Designing a minibinder for a Parvularcula AcrR family regulator

The target is an AcrR family transcriptional regulator from Parvularcula.

Target sequence: MANEDKARDDKADNVVVLRELGRALRRQGPHVDVADLASETGLDETVIRVNFPKGRQDIIDAVIGDTCEEFDETVTNPMLSSASPREALQEAADGLSAYYEGGARTCLFRLFSVPDGTPHAPVIKDAAQRFLDALATVYARAGREESAARARAHRTFAELQGTLVLGQMTGDTTLFRAFTDQLPRTV

Starting binder: MSIEYLERLYEKVEKAAKEIKEELKKSGLEEYLPYYEREFQAAVEVLEARKEEAERREREENR

In silico complex, binder last:
């Protein structure tokens, strides 16, 4: 009984630690170190290092893995299971709005765009490619020729990134919301 | 959305870009400049596309 309550409390604490570290990474950017993360989150640096022995490397890997899974579950997978191209793009619009919190949440692709050769770059590229492939599939189902569908998918992805950056730089998420409102009409 | 609104956003982007670049240089982190410059360019491209669309719409309305 007491051991089970303690194990549950420890498990909840680990989830809270990862979520707080992820928020700090999004706020401070990819150059932040473990000491800065400890200061930002109020967590004991020793506790962080016990849970993440390689320090910044382990933290970034865990955060990236988690947020890429969240993106797949929230955005990409619902698109692929939709009955029509328009419904798929509506699912994408709803998922993007939820995942990015109306445009206020920092984009993981911007946050972790660091020099090639880092361990997390392939995970980000793979998640982005899965989304691009899903978009291209949807546009092709809507009747576009294959190369046109891929071009439209890249335009859609570029607009997503640009509107997220605008929201982060200016504090104004209006263009992100306009982008998600218009997305189903791009079939 | 109006051309004036888009121009105000561009000014905010330019200001934010300048502040970030200055902070990176001051902190000895210039290796990150290319990554932020790419993101600044992405934001500018969206604003330019929206402005061109708004200008085209105004020309069509004035015919």
């Amino acid at each position: 009984m007491a051991n089970e309550d303690k194990a549950r409390d420890d498990k909840a604490d680990n989830v809270v630690v990862l979520r707080e570290l992820g928020r700090a990474l999004r706020r401070q950017g990819p150059h932040v170190d473990v000491a800065d993360l400890a200061s930002e989150t109020g967590l004991d640096e020793t506790v962080i290092r016990v849970n993440f022995p390689k320090g910044r490397q382990d933290i970034i890997d865990a955060v990236i893995g988690d947020t890429c899974e969240e993106f797949d579950e929230t955005v990409t997978n619902p698109m692929l299971s939709s009955a029509s191209p328009r419904e798929a793009l509506q699912e994408a619009a709803d998922g993007l709005s939820a995942y990015y919190e109306g445009g206020a949440r920092t984009c993981l692709f911007r946050l972790f765009s660091v020099p090639d050769g880092t361990p997390h770059a392939p995970v980000i590229k793979d998640a982005a490619q899965r989304f691009l492939d899903a978009l291209a599939t949807v546009y092709a189902r809507a009747g576009r020729e294959e190369s046109a569908a891929r071009a439209r998918a890249h335009r859609t992805f570029a607009e997503l990134q640009g509107t997220l950056v605008l929201g982060q730089m200016t504090g104004d998420t209006t263009l992100f919301r306009a982008f998600t409102d218009q997305l189903p009409r791009t079939v | 959305m109006s051309i004036e609104y888009l121009e105000r956003l561009y000014e905010k982007v330019e200001k934010a870009a300048k502040e970030i670049k200055e902070e990176l240089k001051k902190s000895g982190l210039e290796e990150y400049l290319p990554y932020y410059e790419r993101e600044f360019q992405a934001a500018v491209e969206v604003l330019e596309a929206r402005k061109e669309e708004a200008e085209r719409r105004e020309r069509e309305e004035n015919r």

All structures here are predicted, and every effect comes from comparing computed interfaces, not from measurement.

1. What does the binder mutation Y5F do to the starting design? Result: predicted binding is weaker. Y5, in the binder's first helix, lies against target D172 and hydrogen-bonds to it, whereas the mutant cannot be placed reliably on the target. Phenylalanine keeps the ring but lacks the hydroxyl, so that hydrogen bond probably helps hold the binder in position.

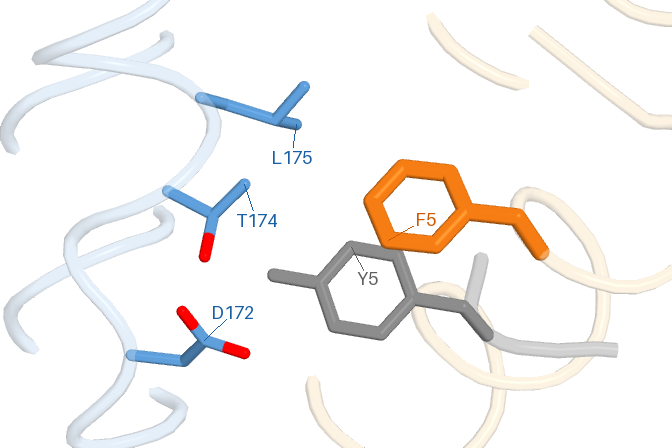
Y5F near target D172, T174 and L175, with the old side chain gray, the new one orange and target residues blue. Only one of the repeated predictions is pictured each time, with dashes for its possible hydrogen bonds; the description keeps to bonds found in a majority of the models.

2. How does E39V/F40M/A43L, in the second helix, compare with the start? Result: a predicted loss. Originally, binder E39 forms a salt bridge with target R110, F40 rests on target M169, and A43 fits against target V165 and L166. The mutant's position is uncertain. Removing the charge or crowding the alanine's space could be responsible, but the mutations cannot be judged separately.

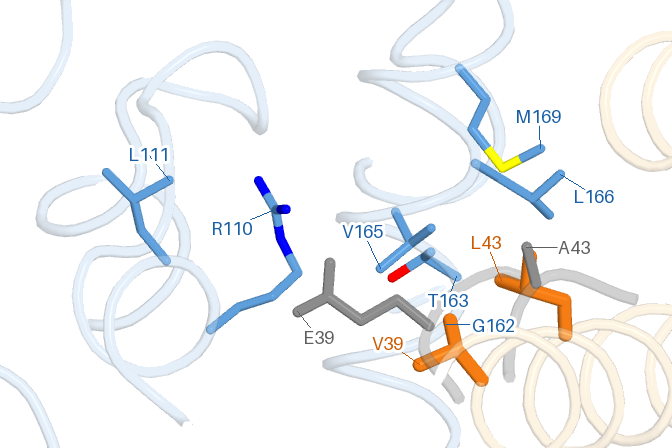
A43L and E39V with target R110, V165, L166 and M169.

3. What if the starting binder takes Y5N/Y32V/Y35M? Result: it is expected to be a weaker binder. These tyrosines meet target D172, P30 and H31, and S113, respectively. With all of them replaced, no dependable binding arrangement emerges. Asparagine can hydrogen-bond but may be too short to stand in for Y5, although either other mutation could contribute.

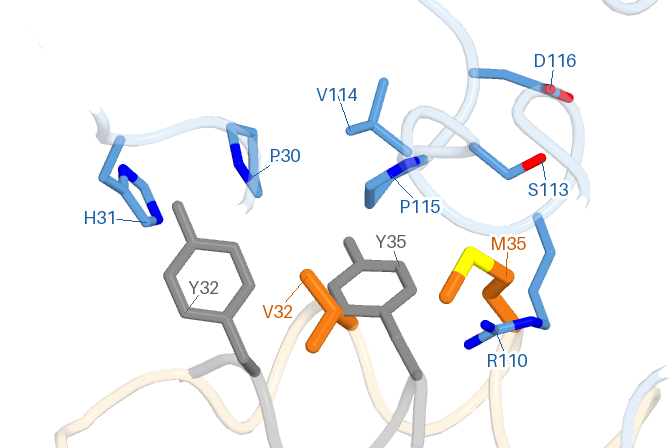
Y35M and Y32V near target P30, H31 and S113.

4. What is the effect of V46A on the start? Result: predicted affinity is lower. Binder V46, in the second helix, sits against target G162 and L166, and the alanine mutant has no well-defined placement. In this design, the valine's methyl groups may supply packing that nearby residues cannot replace. The start remains the running best.

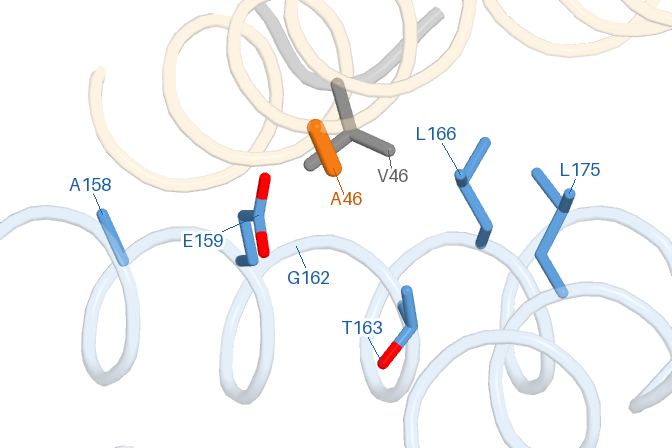
V46A beside target E159, G162, T163 and L166.

5. How does the start respond to L6Y/V13I/A43H? Result: predicted binding weakens. Binder L6 only grazes target L175, V13 contacts target M169, and A43 faces target V165 and L166. All become larger, and the modelled complex becomes unreliable. A bulky, polar histidine may suit that hydrophobic surface poorly, but its effect is not isolated.

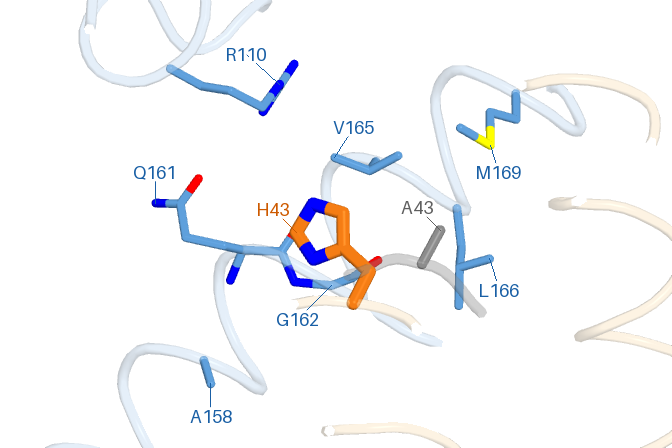
A43H with target G162, V165, L166 and M169.

6. What happens with Y35L alone? Result: a predicted gain. Binder Y35, in the second helix, leans on S113 in a target loop, while leucine only brushes target R110 and S113. The contacts do not explain the improvement, though leucine's preference for helices might help. Y35L is carried forward as the running best.

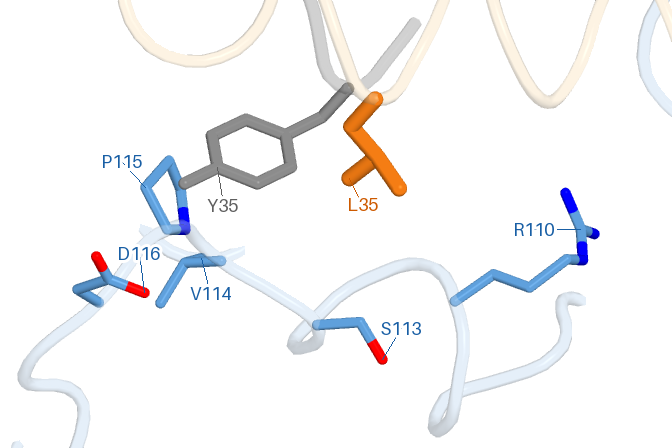
Y35L near target R110, S113 and V114.

7. What does V46A do with L35 in place? Result: predicted affinity is much lower. In the running best, binder V46 nestles among target E159, G162, T163 and L166. Shortening it leaves no convincing bound structure, which suggests that this version of the interface also relies on the valine's packing.

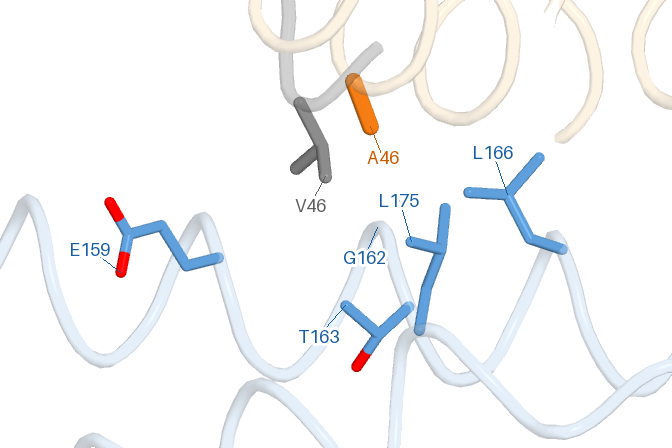
V46A among target E159, G162, T163 and L166.

8. How does V13K/E31M/A43Q compare with the running best? Result: a large predicted loss. Binder V13 lightly touches target L166, M169 and T170, E31 has no consistent partner, and A43 lies on target V165 and L166. The mutant cannot be positioned with confidence. A charged lysine and a polar glutamine facing the same hydrophobic patch are plausible causes, though neither is tested alone.

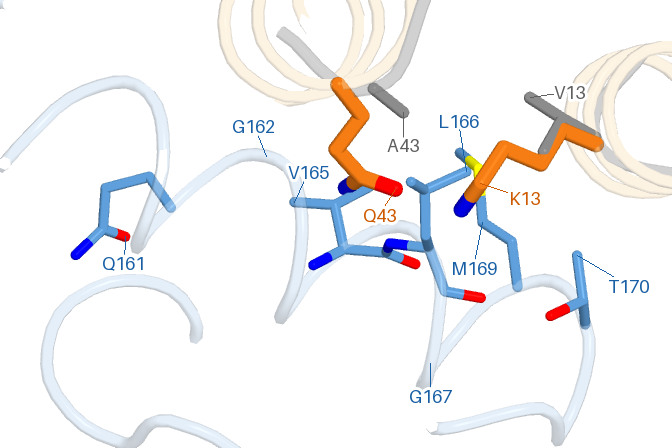
A43Q and V13K, overlaid on the earlier design's pose, with target V165, L166, M169 and T170.

9. What follows from M1P/K12R/Y32L? Result: the mutant is expected to bind more weakly. In the running best, M1 at the binder's tip meets target L175, K12 lies along target T170, and Y32 covers target V114 and P115. The mutant's new contacts cannot be trusted, and the loss cannot be assigned to any single mutation.

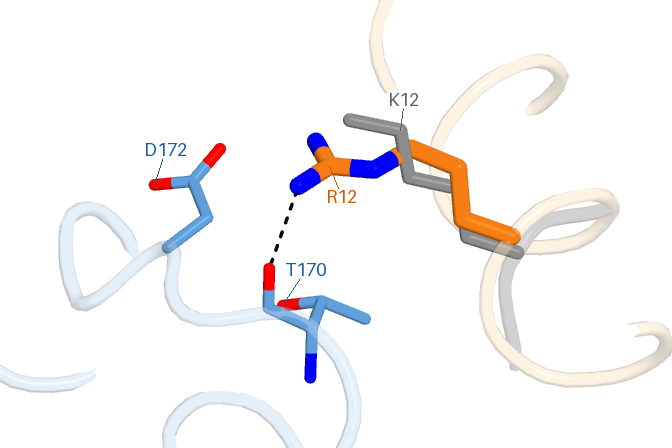
K12R near target T170 and D172.

10. What does Y32L do by itself? Result: predicted binding is far weaker. Without the ring of binder Y32 against target V114 and P115, no reliable complex is found. A broad aromatic face probably suits this loop, especially its proline, better than a branched side chain. This mutation could therefore account for the previous loss too.

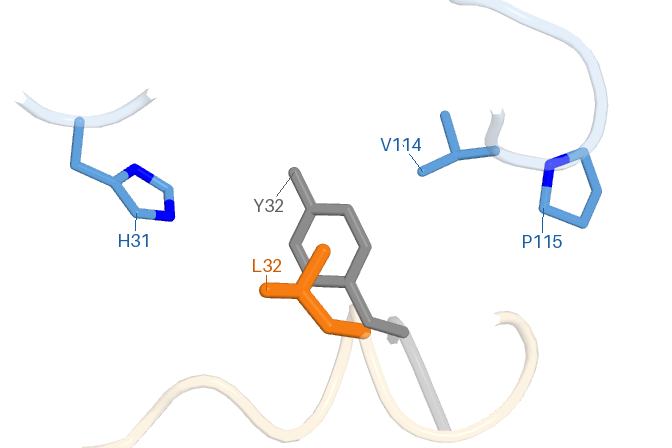
Y32L beside target H31, V114 and P115.

11. What if the running best takes V13L? Result: predicted affinity is higher. Binder V13 just reaches target L166, M169 and T170, whereas leucine settles against L166 and M169. Nearby binder L9 also gains contact with target L166. The longer hydrophobic side chain appears to close a gap without bringing in a charge. V13L joins the running best.

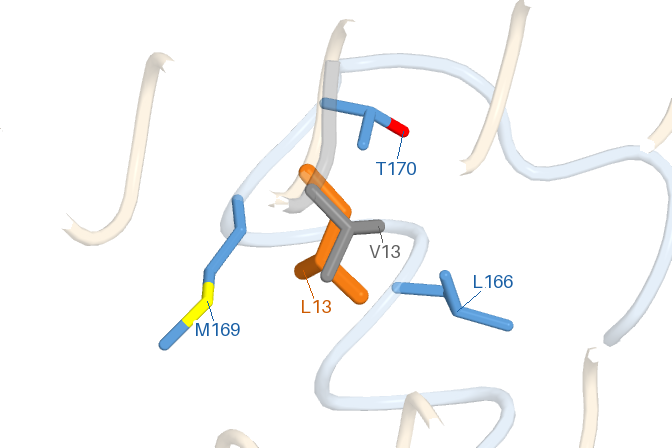
V13L with target L166, M169 and T170.

12. How does the binder fare with E39L? Result: weaker predicted binding. Leucine still lies against target R110 and V165, but it cannot form the glutamate's salt bridge with R110. Binder Y36 also loses contact with target M169. Since the local packing survives, the missing negative charge is the likeliest explanation.

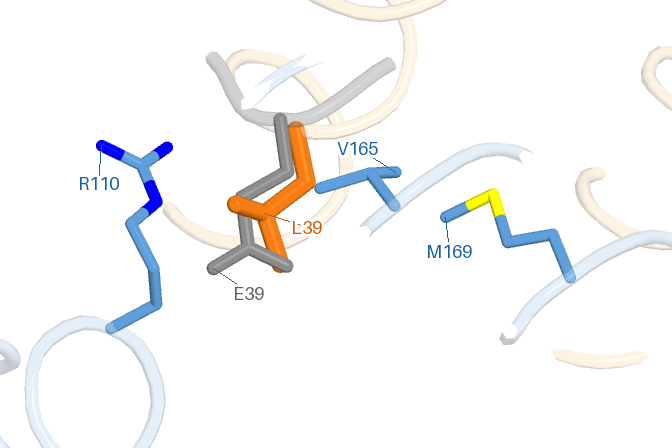
E39L near target R110, V165 and M169.

13. What is the effect of R50F, further along the second helix? Result: the mutant is expected to be a stronger binder. Binder R50 forms a salt bridge with target E159, while phenylalanine instead lies on target L175, A178 and F179. Elsewhere, binder Y5 gains a hydrogen bond to target T174, binder L13 reaches target T170, and binder V46 leaves target L166. Covering the hydrophobic patch seems to outweigh the lost charge pair. R50F is kept.

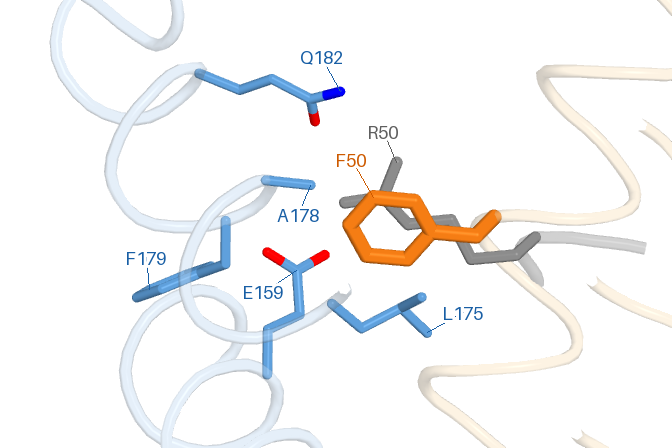
R50F with target E159, L175, A178 and F179.

14. How does K12R/L47V/E53R compare with the running best? Result: predicted binding is stronger. Binder position 12 trades a hydrogen bond to the backbone of target T170 for a salt bridge with target D172. At binder position 47, valine keeps target L166 but gives up L175. Binder E53 had no stable partner, whereas arginine pairs with target E159 and hydrogen-bonds to Q182. Binder F50 also gains contact with target E159, while binder Y36 loses target M169. Matching the target's acidic residues plausibly helps, though the individual contributions are unknown. All three mutations are carried forward.

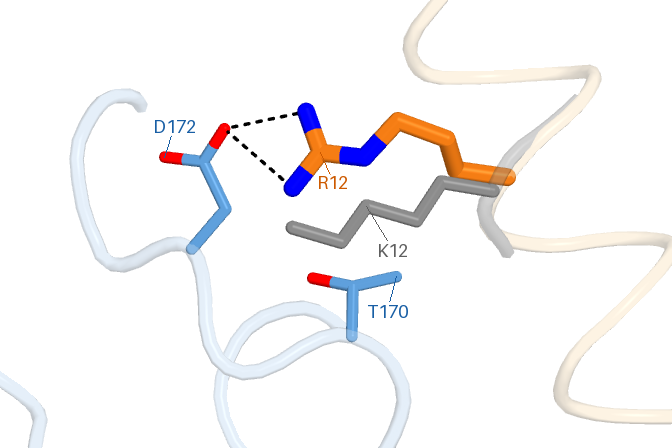
K12R beside target T170 and D172.

15. What happens with E31R/F40N/F50L? Result: predicted affinity falls sharply. In the running best, binder E31 touches target P115, F40 skims target M169, and F50 spreads across target E159, L175, A178, F179 and Q182. The mutant has no dependable placement. Losing the F50 ring is a reasonable suspect, but the charge reversal at 31 or the polar residue at 40 may also matter.

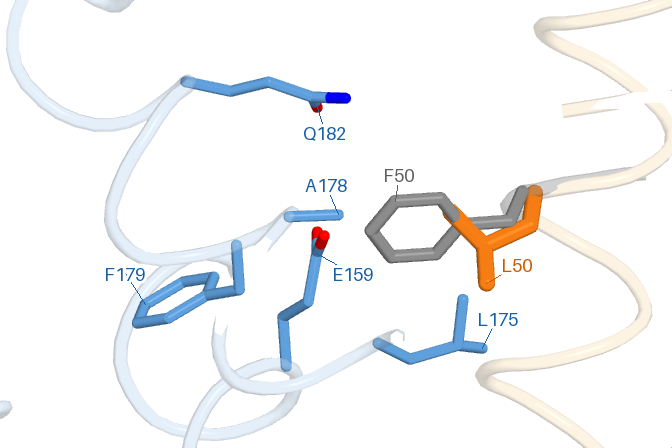
F50L, overlaid on the earlier design's pose, with target E159, L175, A178, F179 and Q182.

16. What does R53I do? Result: a predicted loss. The salt bridge from binder R53 to target E159 and its hydrogen bond to Q182 disappear, and isoleucine finds no lasting partner. Binder F50 also loses target E159, although binder Y36 regains target M169. A long, positive side chain appears to suit this site, which supports a role for E53R in mutant 14.

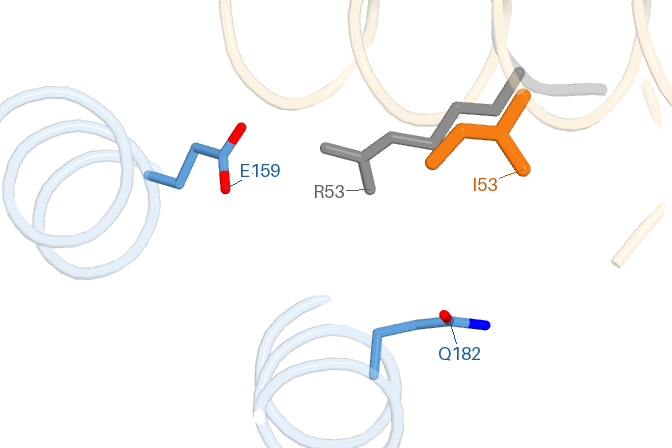
R53I near target E159 and Q182.

17. How does the running best respond to L29E/A42S/V46A? Result: predicted affinity rises. Binder position 29 makes no regular target contact before or after, and position 42 only grazes target G162 either way. Binder A46 keeps target G162 and T163 but no longer reaches E159. These contacts do not explain the gain. V46A gave predicted losses in earlier designs, so F50 and R53 may now support this region, or the accompanying mutations may compensate. All three enter the running best.

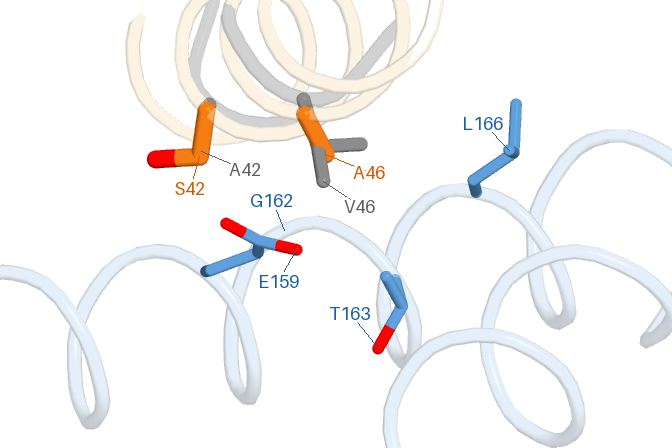
V46A and A42S with target E159, G162, T163 and L166.

18. What is the effect of R12F? Result: the mutant is expected to be a much weaker binder. Binder R12 lies against target D172 and forms a salt bridge with it. With phenylalanine, the binder's position becomes uncertain. A nonpolar ring can make neither that salt bridge nor the earlier lysine's hydrogen bond, so this position probably needs a polar tip.

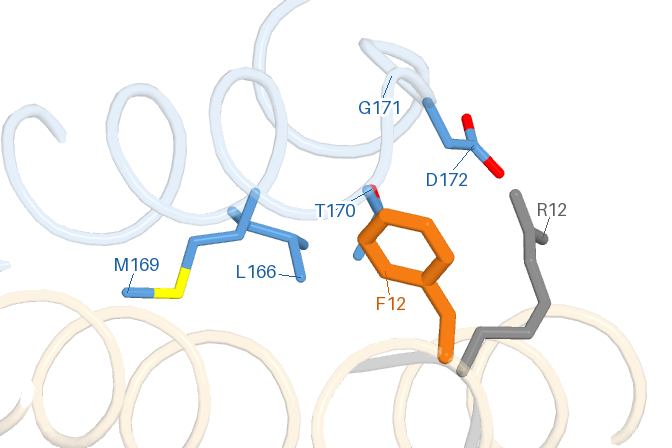
R12F, overlaid on the earlier design's pose, with target M169, T170 and D172.

The best design overall is mutant 17, which carries K12R/V13L/L29E/Y35L/A42S/V46A/L47V/R50F/E53R. Its predicted binding is far stronger than that of the start, and its interface is modelled with confidence.

Final binder: MSIEYLERLYERLEKAAKEIKEELKKSGEEEYLPLYEREFQSAVEAVEAFKERAERREREENR

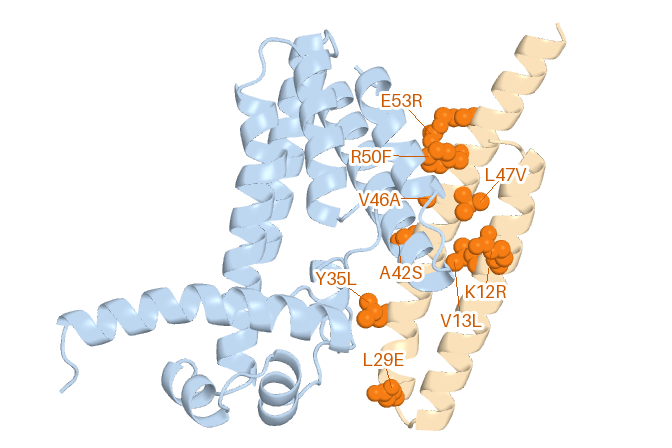
The final complex, with the target pale blue, the binder pale orange and side chains that differ from the start shown as orange spheres.

What does this target want from a binder? The predictions favor hydrophobic side chains over the helical surface formed by target V165, L166, M169, L175, A178 and F179. Leucine at binder position 13 and phenylalanine at 50 each give a predicted gain on their own, and binder L6, L9, A16, I20, A43 and V47 complete the covering. Alanine is the safest choice at 43, although larger residues were tried there only alongside other mutations.

Around that surface, the predictions favor complementary charges: binder R12 for target D172, binder R53 for target E159 and Q182, and binder E39 for target R110. They also favor tyrosine at binder position 5, whose hydroxyl bonds to target D172, and at 32, whose ring meets target H31 and P115. At binder position 35, leucine is preferred to tyrosine, for reasons that remain unclear.

The predictions argue against nonpolar residues at binder positions 12, 39 and 53, against removing the hydroxyl at 5 or the ring at 32, and, less certainly, against polar groups facing the hydrophobic center. Position 46 depends on its surroundings: alanine appears in the best design, yet lowers predicted affinity when introduced alone into earlier ones.